The binder covers a largely hydrophobic surface of the flagellar assembly factor FliW from Selenomonadaceae, made up of strands, a short aromatic helix and the surrounding loops.

Target sequence: MKKIDTTRFGCIDIDENKIIKFTEGIPAFETEHEFIIIPYGEETAFLFLQSVITPDLAFLMVNPFAFFADYEITINDDVMEALKIEKQEDLLIFSFLTVHDGDVKKTTANLLAPVIINQNNLQGVQLILENTDYTTHHKLVADKNTGDNK

Starting 67-residue minibinder: EFFVYKKIPGFEMYIYKKDGKLFIGARKKTKKVRKKFIKKLFELIKELLKQAKDDDDKDIDIVLKLQ

Co-folded model of the target and the binder:
Amino acid sequence: MKKIDTTRFGCIDIDENKIIKFTEGIPAFETEHEFIIIPYGEETAFLFLQSVITPDLAFLMVNPFAFFADYEITINDDVMEALKIEKQEDLLIFSFLTVHDGDVKKTTANLLAPVIINQNNLQGVQLILENTDYTTHHKLVADKNTGDNK
Amino acid sequence: EFFVYKKIPGFEMYIYKKDGKLFIGARKKTKKVRKKFIKKLFELIKELLKQAKDDDDKDIDIVLKLQ
Repeated sequence: MKKIDTTRFGCIDIDENKIIKFTEGIPAFETEHEFIIIPYGEETAFLFLQSVITPDLAFLMVNPFAFFADYEITINDDVMEALKIEKQEDLLIFSFLTVHDGDVKKTTANLLAPVIINQNNLQGVQLILENTDYTTHHKLVADKNTGDNK
Repeated sequence: EFFVYKKIPGFEMYIYKKDGKLFIGARKKTKKVRKKFIKKLFELIKELLKQAKDDDDKDIDIVLKLQ
């Protein structure tokens, strides 16, 4: 067990064997290489990715498949090899959220750059998808007049 | 060659290989499940916004940075 400081959760005890390594960091946060998943109670469709080193850095993430119909990603053999993905059960996939203008109804998910974690070896990457129409700002709730949240 | 992967709750995930590429997706079970997740998620975001209200930052993509 290791103690880490977090701004939101206080000083918490974490299992060092559950630390997720982002060898190249996360885009815009390239020096952050160690994160822990902090669940929100019994909820499994969304959770926090908390920096081990930086107490005030955490990302709210969702399971994009719980919120977006027909979401599908493609990864090439290079990414599979880099993450050492051997079994389908190895994969966890999440999307970062952004809340715009302090308005929950304007919350968007980054479907262009999912977070991919191999839960067996605890290696993670934020992968920017290529050749896709996905964007960084897919609304969770469709506007009434347009109705389109694809 | 579809595989269903159940690590993400509320959905059955599939993974298949085609033309040397790995495709990863999921089949939604019901709209009721999505609506329940959205409701719970918005409750959490409202609480996080209350904690960030003394910060003038209007975009919150890193909610816990706004202490």

Every structure and binding outcome here is computed, and none has been measured. Each mutant is compared with the working design, the best so far, and mutations always refer to the binder.

At the outset, the binder's second strand pairs with the target strand carrying I73 and I75. Its first helix lies across target F46, F48, L60 and F67 and reaches the loop around target G102.

The first mutant combines Y14S, L41R and D59E, and predicted affinity is lower. First-strand Y14 hydrogen-bonds to target E72, first-helix L41 nestles against target F46, F67 and L97, and loop residue D59 has no lasting partner. The mutant cannot be placed reliably. A charge among hydrophobic side chains is a plausible culprit, but the mutations are not tested separately.

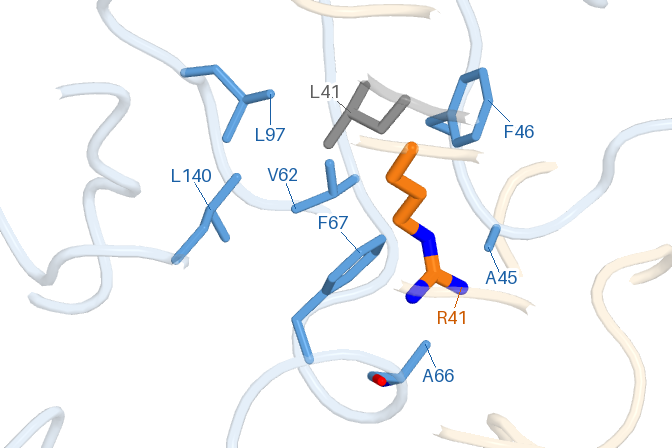
L41R overlaid on the earlier pose near target F46, F67 and L97, with the old side chain gray, the new one orange and target residues blue. Each close-up shows one of several predicted models, with close polar atoms joined by dashes; a bond that most other predictions lack is treated as absent in the text.

With K28Y, R34Q and L48Q, predicted binding is essentially unchanged. Second-strand K28 originally touches target A69. In the first helix, R34 hydrogen-bonds to the backbone of target F67 and L140, and L48 meets target R8 and F48. The mutant's pose is uncertain, so this is weak evidence that those contacts are dispensable.

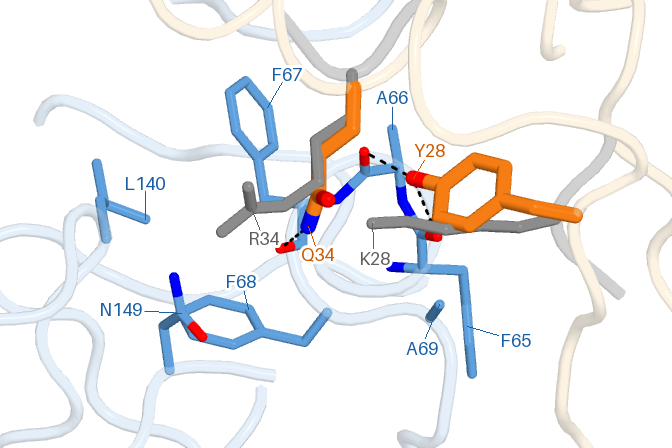
K28Y and R34Q near target F67, A69 and L140.

The combination of I8F, L49K and K58E is predicted to be tolerated. Loop residue 8 gives up target F65 and only grazes N63, while loop residue 58 stays free. On the first helix, K49 loses leucine's contact with target V99 but hydrogen-bonds to the G102 backbone. The pose shifts, and gains and losses may cancel.

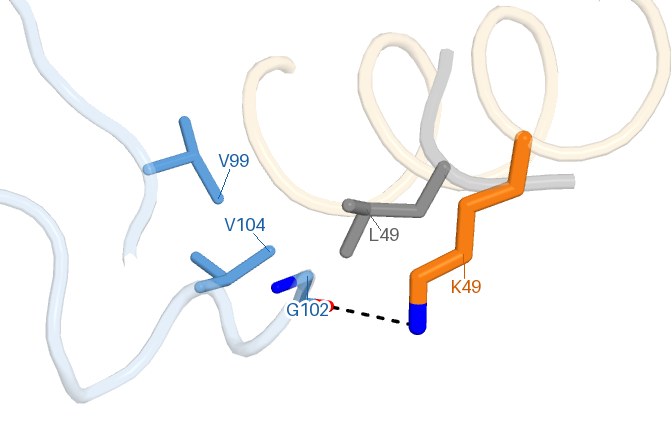
L49K beside target V99, G102 and V104.

L49I, K58Q and D61Y together leave predicted affinity about where it was. Isoleucine preserves leucine's contacts with target V99 and G102, and Q58 finds no partner. In the second helix, Y61 reaches target D56 and L57, which aspartate did not, yet the added contact brings no net benefit.

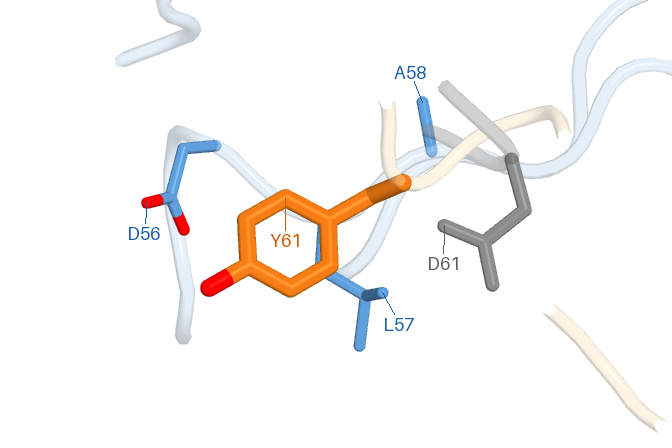
D61Y near target D56 and L57, with the old binder overlaid on the new pose.

D59S alone is predicted to be tolerated. Neither side chain holds on to the target from this loop, so the lost charge seems unimportant.

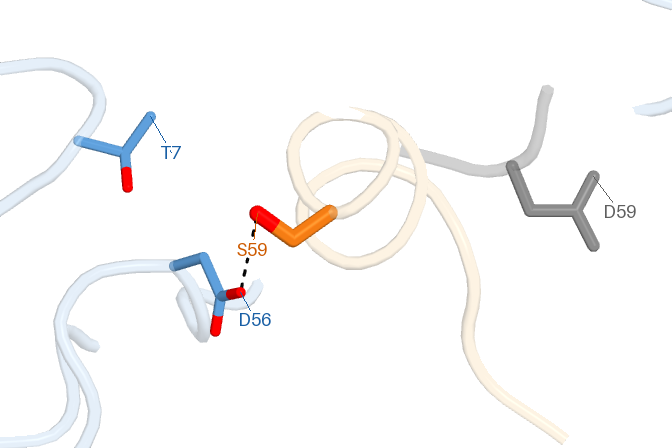
D59S near target T7 and D56, with the old binder overlaid on the new pose.

Predicted binding is also unchanged by Q51E. This first-helix position trades a hydrogen bond to target R8 for a salt bridge. Charge pairs that compete with water often add little over a neutral hydrogen bond, which may apply here.

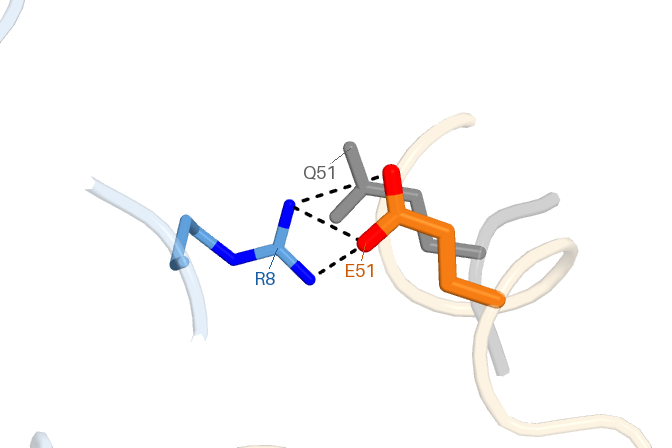
Q51E beside target R8.

L44F makes no appreciable difference to predicted affinity. The ring sits in leucine's place on the first helix, against target Y40, F46, F48 and L60. This aromatic pocket accommodates either side chain, and the working design is still the starting sequence.

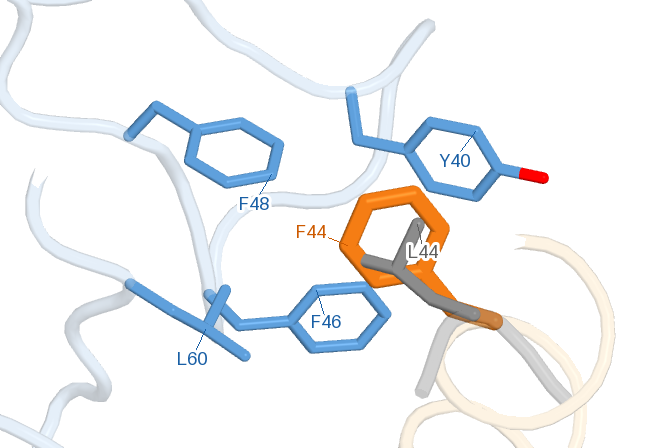
L44F among target Y40, F46, F48 and L60.

The set K29L, L44F and L49Q is predicted to be advantageous. On the second strand, an unengaged lysine becomes a leucine lying against target A66, F67 and A69. F44 keeps the same four partners, and Q49 exchanges nonpolar contacts for a hydrogen bond to the target G102 backbone. The new hydrophobic cover from L29 may help, though its share is not isolated. All three mutations enter the working design.

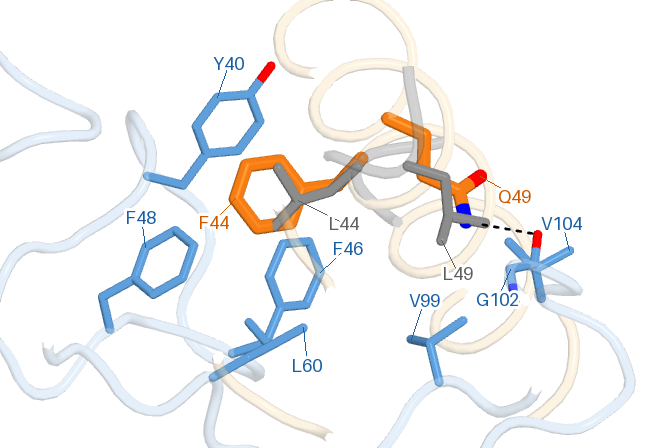
L44F near target F46 and F48, and L49Q near target G102.

For the reversion F44L, predicted affinity is much lower. Phenylalanine contacts target Y40, F46, F48 and L60, whereas the leucine mutant has no dependable pose. The ring evidently matters in this background, although the same exchange was neutral in the starting one. F44 stays.

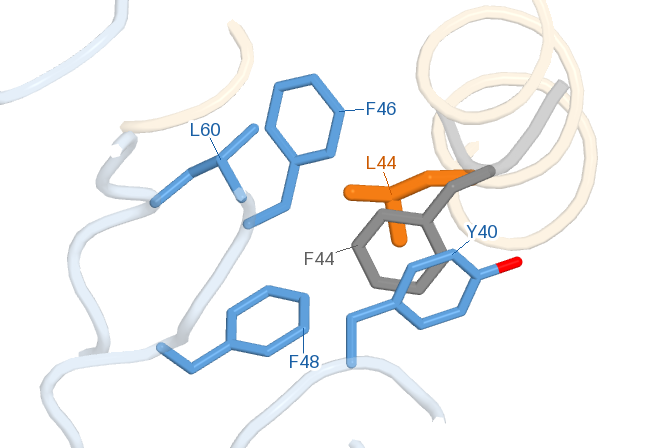
F44L among target Y40, F46, F48 and L60.

Predicted binding is improved by V4Y, A26V and F37N. In the second strand, V26 keeps alanine's contact with target F65, adds A69 and forms a backbone hydrogen bond to Y71. First-helix N37 gives up some of phenylalanine's packing but still touches target F67 and hydrogen-bonds to the A66 backbone. Loop residue 4 leaves target Q88 and E89 and has no stable partner in this model. The new backbone bonds may explain the gain, and all three mutations are carried forward.

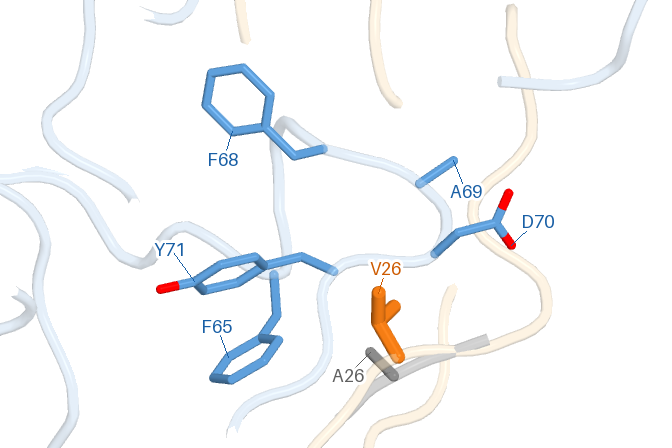
A26V beside target F65, A69 and Y71.

R34H is predicted to be severely damaging. Arginine rests on target F67 and hydrogen-bonds to the L140 backbone. Histidine stays against F67 and bonds to its backbone, but no longer reaches L140. Elsewhere, binder K17 loses its salt bridge to target D77. Arginine's reach may matter here, although the earlier mutant containing R34Q showed no such penalty.

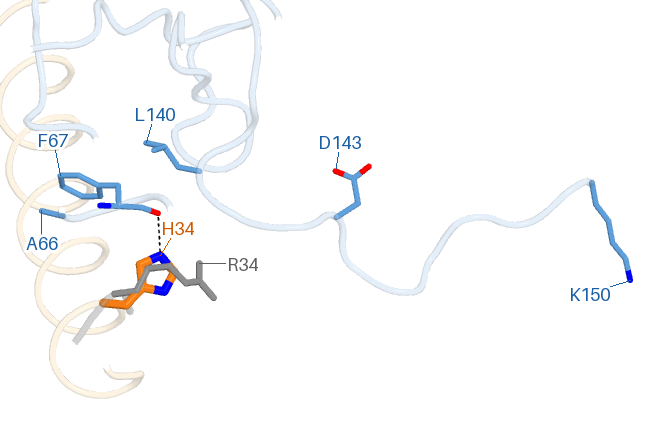
R34H near target F67 and L140.

Introduced into the current working design, D59S again leaves predicted binding unchanged. Serine only brushes target T7 and R8, where aspartate had no regular contact, so the position still looks peripheral.

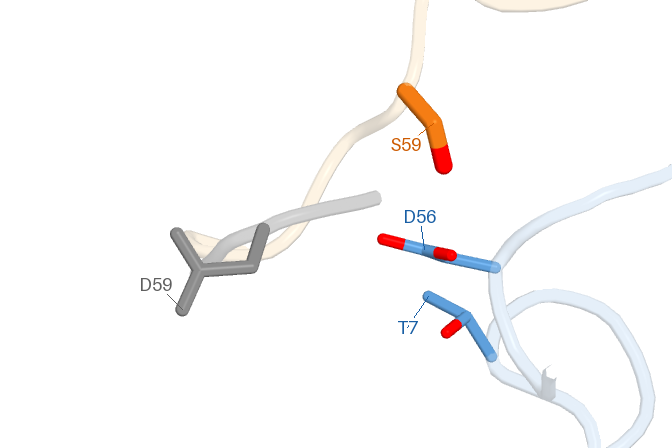
D59S near target T7 and D56, with the old binder overlaid on the new pose.

With K40S, F44V and D61E, predicted binding is sharply reduced. First-helix S40 still touches target F46, but V44 retains only target Y40 and F46, losing F48 and L60. E61 drops aspartate's faint contacts, and the pose shifts. Valine, small and a poor helix former, probably underfills the pocket, though the other mutations may contribute.

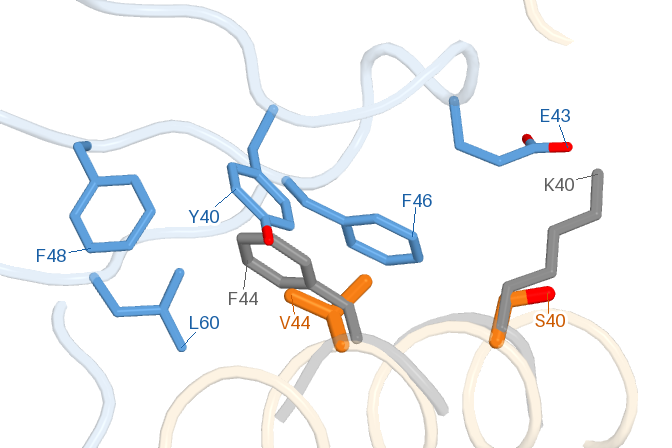
F44V and K40S near target Y40, E43, F46, F48 and L60.

Predicted affinity is far lower for L48I. Leucine lies against target R8 and F48, while the isoleucine mutant cannot be positioned with confidence. The two side chains are the same size, so branching next to the backbone may strain the helix or spoil the fit. The earlier neutral mutant containing L48Q also lacked a reliable pose.

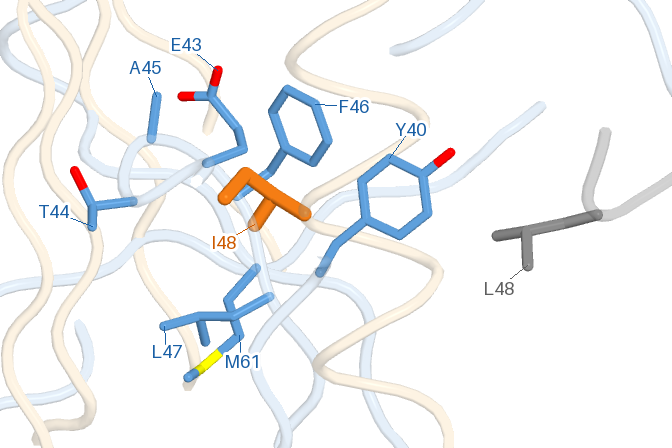
L48I overlaid on the earlier pose, with target Y40, F46 and L47 among the residues drawn.

I62K is predicted to be strongly advantageous. This second-helix isoleucine only skims target R8 and A58, and lysine makes no persistent contact, so the contacts do not explain the gain. Removing a poorly buried hydrophobic group is one possibility. K62 joins the working design.

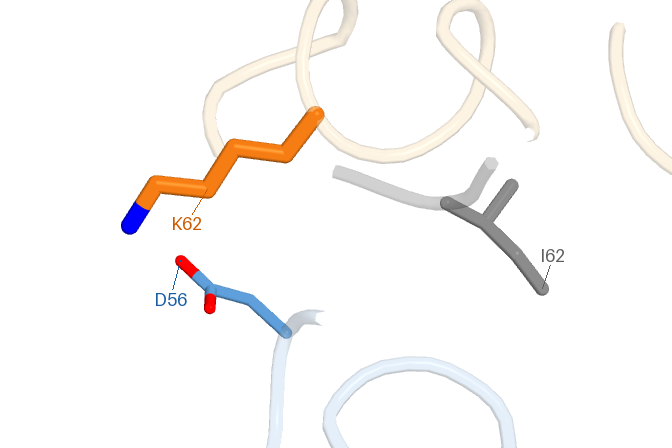
I62K near target D56, with the old binder overlaid on the new pose.

Y4F, F23E and V26T together reduce predicted binding. In the working design, Y4 has now settled against target F65, L92 and I93, contacts that F4 lacks. Second-strand E23 barely reaches target T74, which phenylalanine rested on. T26 keeps target A69 but replaces packing on F65 with a hydrogen bond to its backbone. The combined loss of nonpolar contact is a likely cause.

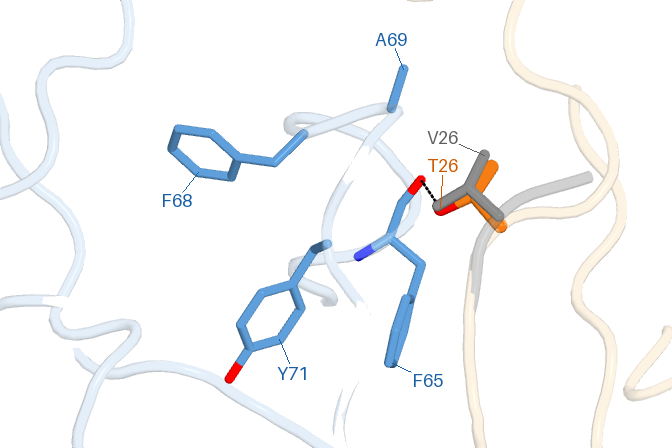
V26T beside target F65 and A69.

K40I, F44L and L66I are predicted to be tolerated as a group. I40 trades a salt bridge to target E43 for packing against Y40, T44 and F46. L44 keeps all four pocket partners, and its backbone hydrogen-bonds to target Y40. Near the binder's tail, residue 66 moves from target L60 and V99 to T98. I40 may compensate for the missing ring, but the working design is unchanged.

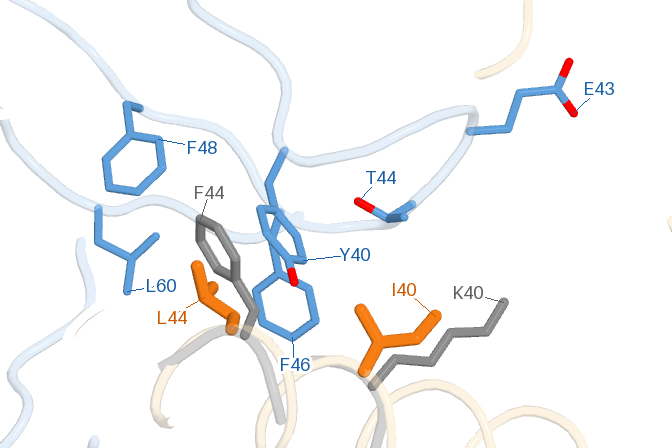
F44L and K40I near target Y40, E43, T44 and F46.

The best design carries V4Y, A26V, K29L, F37N, L44F, L49Q and I62K. Its modelled interface is confident, and its predicted affinity is much higher than at the start.

Final sequence: EFFYYKKIPGFEMYIYKKDGKLFIGVRKLTKKVRKKNIKKLFEFIKELQKQAKDDDDKDIDKVLKLQ

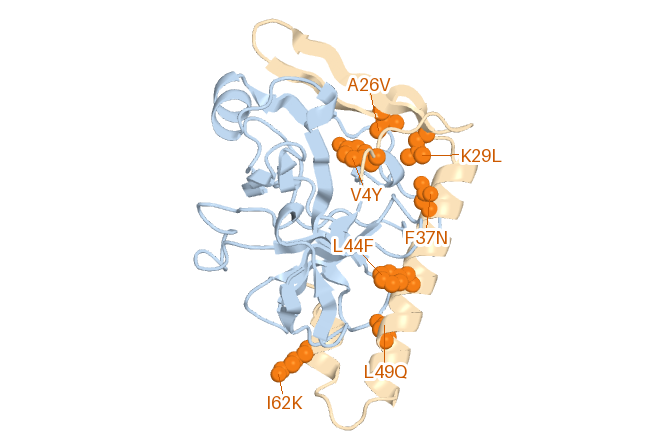
The final complex, with the target pale blue, the binder pale orange and side chains that differ from the start as orange spheres.

The predictions favor a binder that pairs a strand with target I73 and I75, through binder L22 and I24, and covers target F65 through A69 with nonpolar side chains such as V26 and L29. Along the first helix, they favor hydrophobic L41 and I45, leucine at 48 and a large hydrophobic residue at 44, where phenylalanine is the safest choice and leucine depends on context. Binder R34, N37 and Q49 supply hydrogen bonds to the target backbone, and lysine is preferred over isoleucine at the weakly engaged position 62.

In the improved backgrounds, the predictions argue against histidine at binder position 34 and isoleucine at 48. Arginine at 41, valine at 44 and polar residues at 23 and 26 are also suspect, though each appears only alongside other mutations. Changes at the peripheral positions 51, 58 and 59 offer little predicted gain.